Student: What surface does this nanobody cover on its target, a DUF995 domain-containing protein from Alphaproteobacteria?

The target: MTIGKHLRGCALGAALLPGAVSAQTIITPEAFLDAAVGKTLTFYEIRSGGLVGTEQFLNRSVSVWREEGQGCVYGQITTPNGQICFLYDNDPDGIPVCWWPFLHEGRLMVRLASFAEGEIQEVRTMTERGLNCPGAPLS

The starting binder: QLQLVESGGGLVQAGGSLRLSCTASGSTYAMGWFRQGPGKEREFVAYIRVKSGVTYYADSVKGRFTISRDNAKNTLYLQMNSLKSEDTAVYYCAASLLASPKFMVWGKGTRVTVSS

Tutor: It covers a set of strands and adjoining loops that mix aromatic and aliphatic side chains with many acidic ones. All structures and changes in binding here are predictions, not measurements. Numbering is sequential along each chain rather than by an antibody scheme. Each design is compared with the best so far, the reference.

Student: Tell me whether p.Thr55Ser/p.Tyr56Arg affects binding.

Tutor: It seems to: predicted binding weakens greatly. In the reference, binder Thr55 makes a backbone hydrogen bond to target Arg47, while binder Tyr56 hydrogen-bonds to target Glu45 and rests against the target's Arg47 and Glu119. The variant has no reliable pose, and neither swap can be blamed alone.

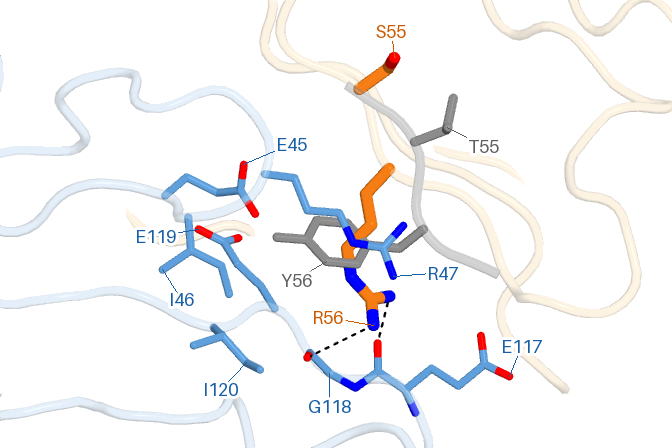
The p.Thr55Ser/p.Tyr56Arg swaps near target Glu45, Arg47 and Glu119, with old side chains gray, new ones orange and target residues blue. Dashes in these pictures mark polar contacts in a single prediction; only those that persist from model to model count as bonds in the text.

Student: Does the p.Tyr47Lys design still hold onto the target as well?

Tutor: No, it is predicted to hold far less well. Binder Tyr47 lies against target Phe115 and hydrogen-bonds to target Glu119; with lysine, the binder cannot be placed confidently. A positive charge apparently cannot replace the ring, even beside an acid.

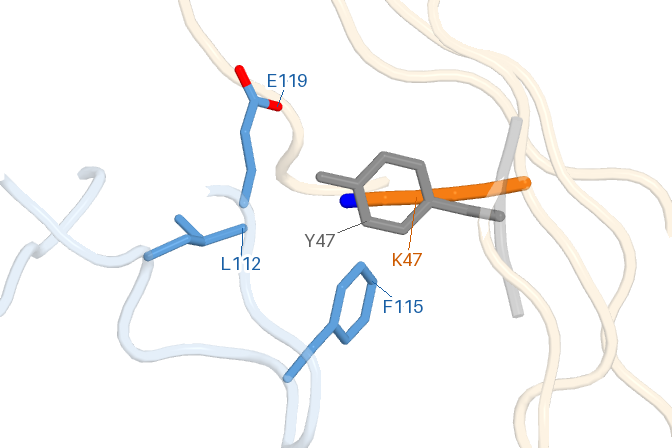
The p.Tyr47Lys swap beside target Leu112, Phe115 and Glu119.

Student: How would you tag p.Leu98Ser: better, worse or tie?

Tutor: Better, by prediction. Binder Leu98 only grazes target Asn90 and Asp91, whereas serine settles against both. A small polar side chain probably suits this polar loop. This design becomes the reference.

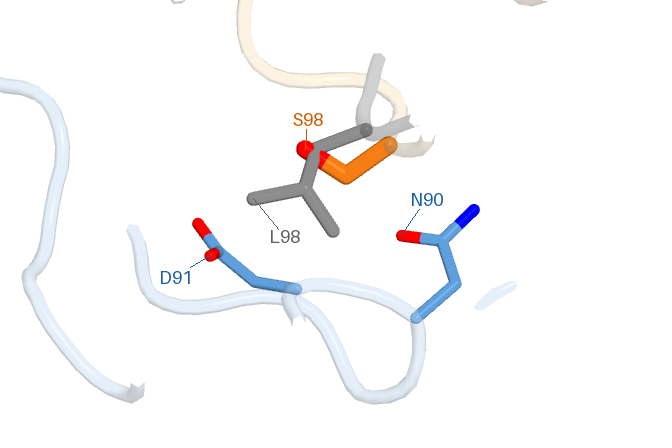
The p.Leu98Ser swap by target Asn90 and Asp91, with the old binder laid onto the new pose.

Student: Does p.Tyr29Gly give better affinity than the reference has?

Tutor: No, much poorer predicted affinity. Binder Tyr29 hydrogen-bonds to target Gln70 and Asn90, while glycine, lacking a side chain, keeps no steady contact. Binder Lys102 also loses its salt bridge to target Asp91 and meets target Tyr88.

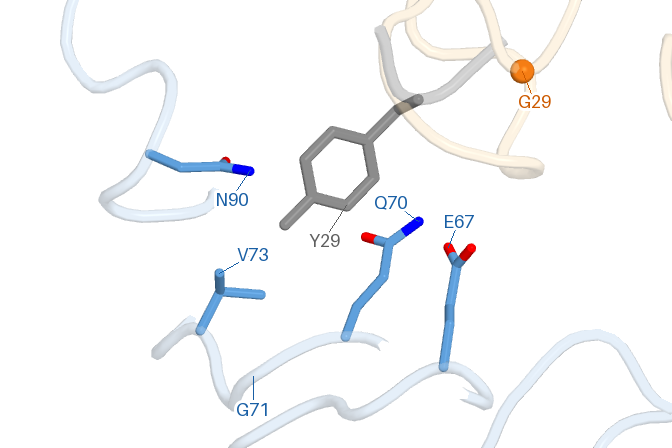
The p.Tyr29Gly swap near target Glu67, Gln70 and Asn90.

Student: Does p.Arg49Asn affect binding?

Tutor: It seems to: modelled binding falls sharply. Binder Arg49 touches target Val52 and forms salt bridges with target Glu67 and Glu119. Asparagine yields no trustworthy pose, plausibly because it has neither the reach nor the charge for those acids.

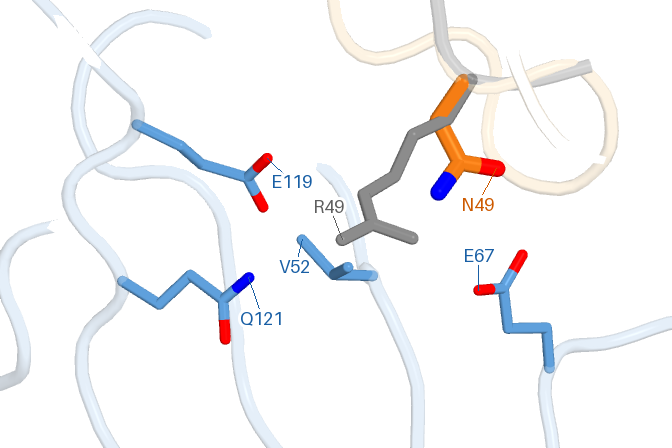
The p.Arg49Asn variant laid onto the earlier pose, near target Val52, Glu67 and Glu119.

Student: Does p.Ser100Pro hold on as well as the reference?

Tutor: No, its predicted hold is weaker. Binder Ser100 touches target Val97, and proline adds target Tyr88 and Trp99. However, binder Tyr29 loses its hydrogen bond to target Gln70. Proline's constraint on the backbone may cost more than the packing returns.

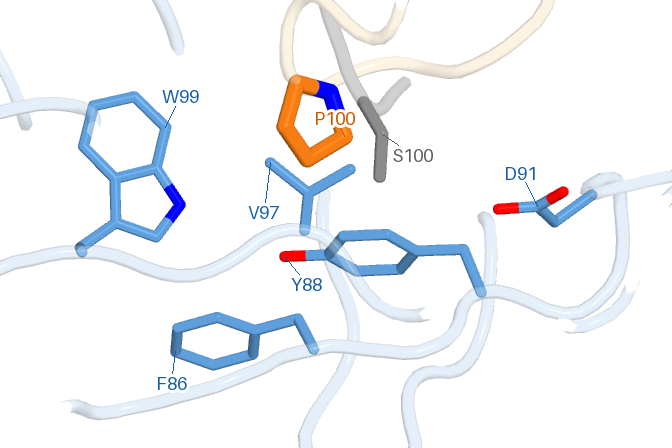
The p.Ser100Pro swap among target Tyr88, Val97 and Trp99.

Student: Better, worse or tie for p.Leu97Lys?

Tutor: Far worse, as computed. Binder Leu97 just brushes target Asn90, and lysine finds no lasting partner. The pose shifts, and binder Lys102 loses its salt bridge to target Asp91. The harm may be indirect, through how the binder's loop sits.

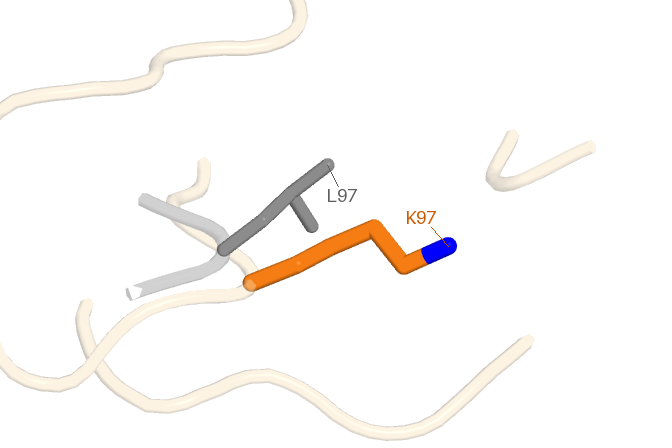
The p.Leu97Lys swap, with the old binder laid onto the new pose and no target residue close enough to draw.

Student: Does p.Ser98Tyr improve on the reference's affinity?

Tutor: No, expected affinity is poorer. Tyrosine keeps serine's contacts with target Asn90 and Asp91, adds target Pro92 and hydrogen-bonds to the backbone of that asparagine. The added contacts don't explain the loss, though the leucine result also suggests that bulk is unwelcome here.

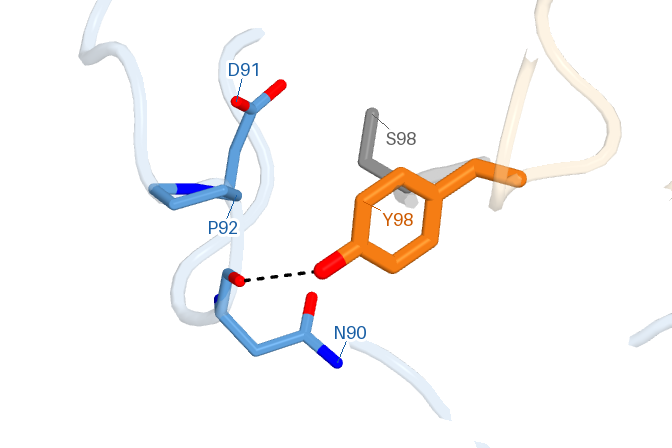
The p.Ser98Tyr swap beside target Asn90, Asp91 and Pro92.

Student: Tell me whether p.Tyr29Ser/p.Ala30Leu changes binding.

Tutor: It seems to: predicted binding improves. Binder Ser29 gives up tyrosine's hydrogen bonds and only skims target Gln70, while binder position 30 has no steady target contact before or after. Elsewhere, binder Leu97 gains a backbone hydrogen bond to target Gln70, and binder Lys102 trades its salt bridge with target Asp91 for a hydrogen bond to target Asn90. The loops may settle differently, but neither swap earns separate credit. Both join Ser98 in the reference.

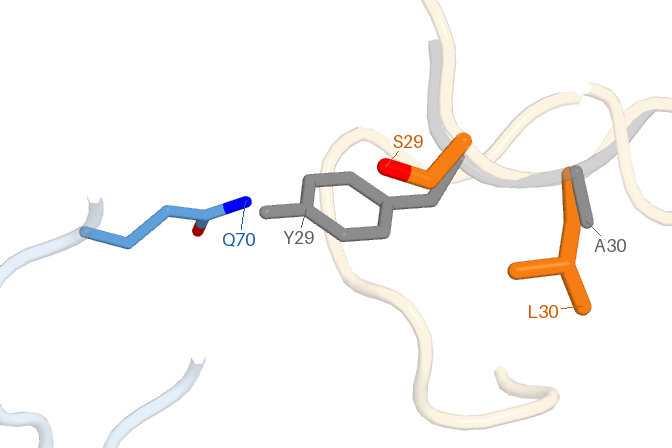
The p.Tyr29Ser/p.Ala30Leu swaps near target Gln70, with the old binder laid onto the new pose.

Student: With p.Ala99Ile, does the binder hold on as well as before?

Tutor: No, less well in the prediction. Isoleucine keeps alanine's backbone hydrogen bond to target Glu67 and adds packing there and on target Val52. But the binder's hydrogen bonds to target Gln70 and Asn90 disappear, so the branched side chain may displace its own loop.

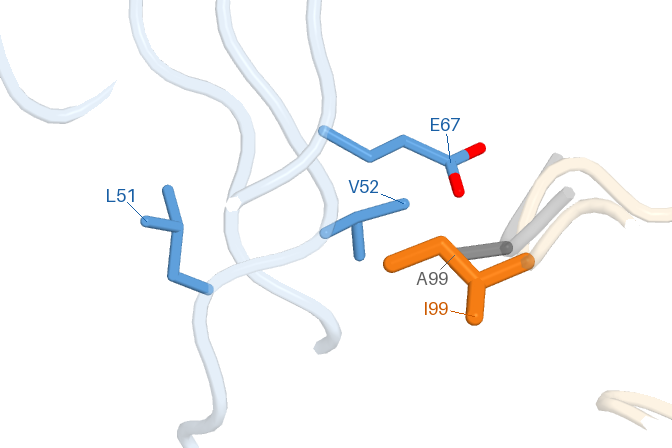
The p.Ala99Ile swap by target Leu51, Val52 and Glu67.

Student: Which tag fits p.Arg49Met: better, worse or tie?

Tutor: Worse, as modelled. Binder Arg49's salt bridge to target Glu119 gives way to methionine resting against target Glu45. Taken with asparagine, this suggests that length without charge is not enough.

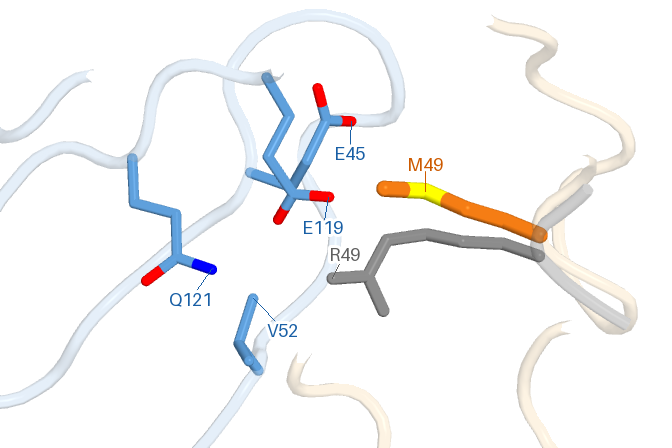
The p.Arg49Met swap near target Glu45, Val52 and Glu119.

Student: Does p.Leu97Gln give better affinity?

Tutor: No, predicted affinity is about equal. Either residue makes a backbone hydrogen bond to target Gln70, which may explain the tolerance, although lysine's earlier result shows it has limits. The reference keeps leucine.

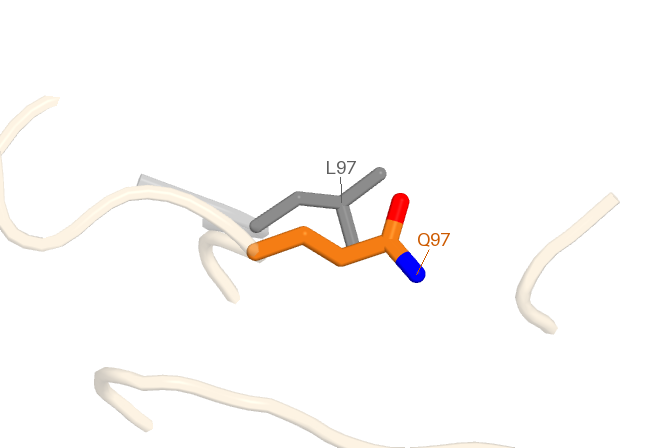
The p.Leu97Gln swap, with no target residue near enough to draw.

Student: Is binding affected by p.Ser52Asn/p.Tyr56Asp?

Tutor: It seems so: computed binding is far weaker. Binder Ser52 scarcely meets target Ser48, whereas binder Tyr56 engages target Glu45, Arg47 and Glu119. The variant has no dependable pose. Losing the ring and placing an acid among acids is a plausible cause, but that swap isn't isolated.

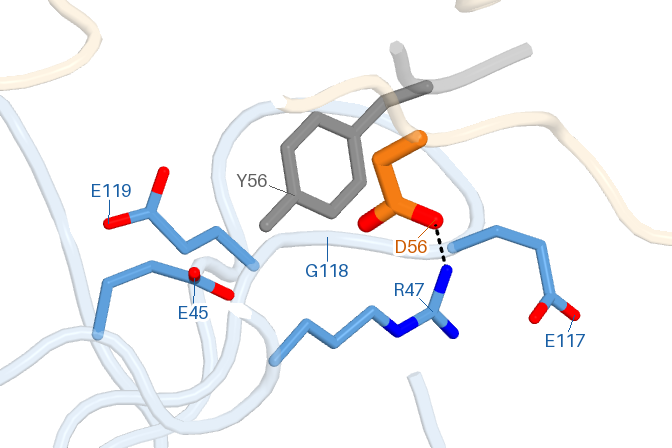
The p.Tyr56Asp swap near target Glu45, Arg47 and Glu119.

Student: Does p.Tyr47Arg keep as good a hold on the target?

Tutor: No, its predicted hold is much weaker. Arginine forms salt bridges with target Glu117 and Glu119 but gives up tyrosine's contact with target Phe115, and the binder's hydrogen bonds to target Gln70 and Asn90 go too. As with lysine, charge seems a poor substitute for aromatic packing.

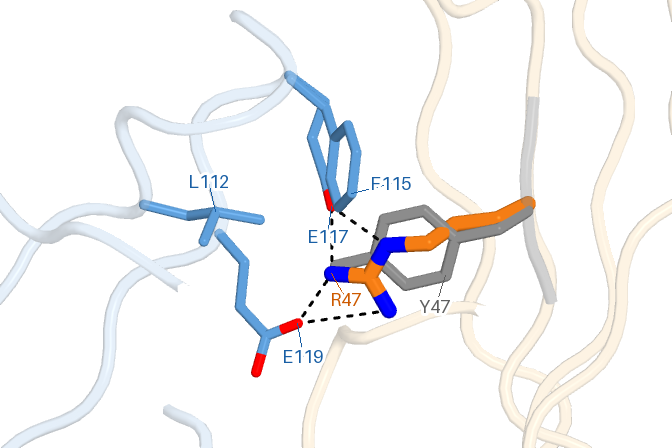
The p.Tyr47Arg swap beside target Phe115, Glu117 and Glu119.

Student: Tag p.Val54Tyr as better, worse or tie.

Tutor: Worse, by prediction. Like valine, tyrosine sits against target Arg47 and Ser48, and it adds a hydrogen bond to that arginine's backbone. Binder Lys102 loses its hydrogen bond to target Asn90, but it does so in the tied design too, so the contacts leave this unexplained.

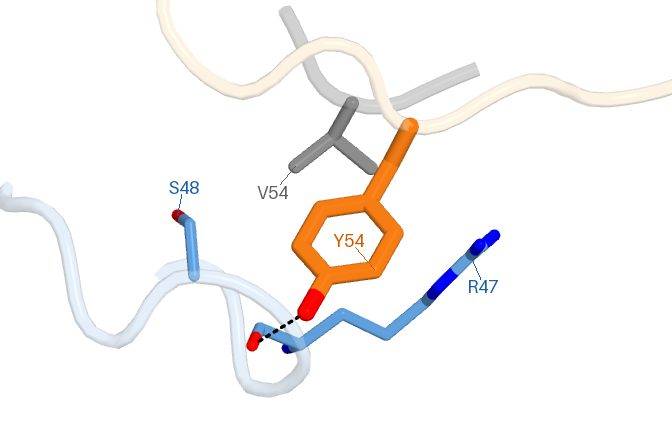
The p.Val54Tyr swap by target Arg47 and Ser48.

Student: Does p.Ser100Leu have better affinity than the reference?

Tutor: Yes, better predicted affinity. Binder Ser100 makes only glancing contact with target Val52, Glu67 and Val97, while leucine nestles against target Trp65 and Tyr88. Meanwhile, target Phe115 loses binder Phe34 and Phe103 as partners and gains binder Tyr56. Covering aromatic rings without proline's rigidity probably outweighs those losses. Leu100 enters the reference.

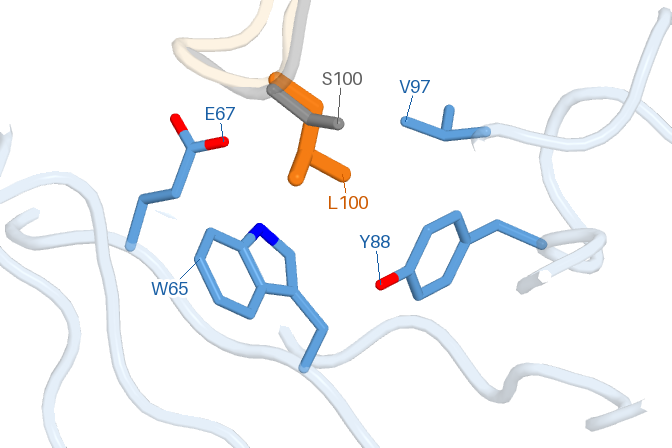
The p.Ser100Leu swap among target Trp65, Glu67, Tyr88 and Val97.

Student: Tell me whether p.Ser98Gly/p.Leu100Pro affects binding.

Tutor: It seems to: predicted binding drops steeply. Binder Ser98 now hydrogen-bonds to target Glu67; glycine instead makes a backbone hydrogen bond to target Trp65. Proline still meets target Trp65 and Tyr88, but binder Ala99 loses its backbone bond to target Glu67. Both swaps alter backbone freedom and may reshape the loop, though their shares can't be separated.

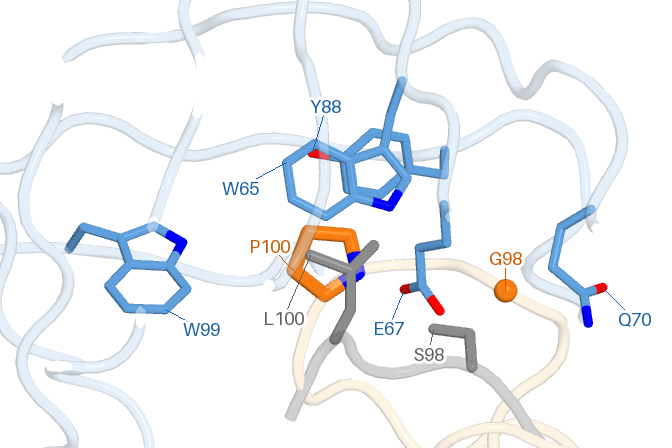
The p.Ser98Gly/p.Leu100Pro swaps near target Trp65, Glu67 and Tyr88.

Student: Which design ranks highest overall?

Tutor: The one carrying p.Tyr29Ser/p.Ala30Leu/p.Leu98Ser/p.Ser100Leu. It is predicted to bind far better than the start, with a confidently modelled interface.

Its sequence: QLQLVESGGGLVQAGGSLRLSCTASGSTSLMGWFRQGPGKEREFVAYIRVKSGVTYYADSVKGRFTISRDNAKNTLYLQMNSLKSEDTAVYYCAASLSALPKFMVWGKGTRVTVSS

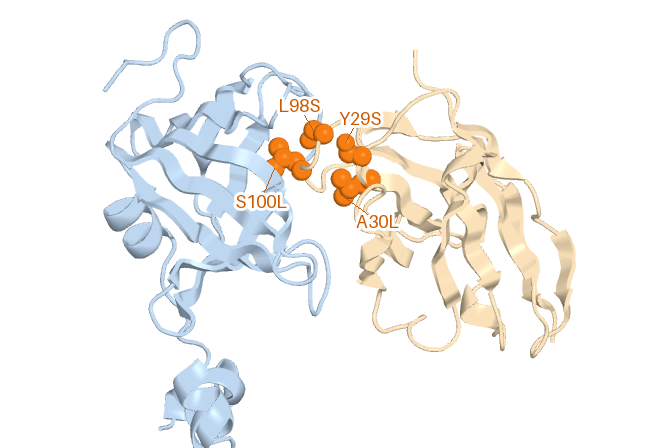
The whole final complex, with the target pale blue, the binder pale orange and side chains that differ from the start as orange spheres.

Student: So what does this target want from a binder?

Tutor: The predictions favor tyrosine at binder position 47, against target Phe115 and Glu119, and arginine at 49, paired with that glutamate. They also favor keeping binder Tyr56 by target Glu45, though that rests on paired swaps, and binder Val54 by target Arg47 and Ser48.

In the binder's long loop, they favor small residues, Ser98 and Ala99, bonding to target Glu67, followed by hydrophobic Leu100 on target Trp65 and Tyr88. Binder Pro101 covers target Trp99 and Leu112, but is never varied. Binder Ser29 and Leu30 are favored as a pair, and position 97 accepts leucine or glutamine.

On the binder, they disfavor charged replacements for the interface tyrosines, neutral ones for Arg49, glycine at 29, lysine at 97, proline at 100, and added bulk at 54, 98 or 99, even when that bulk brings more contacts.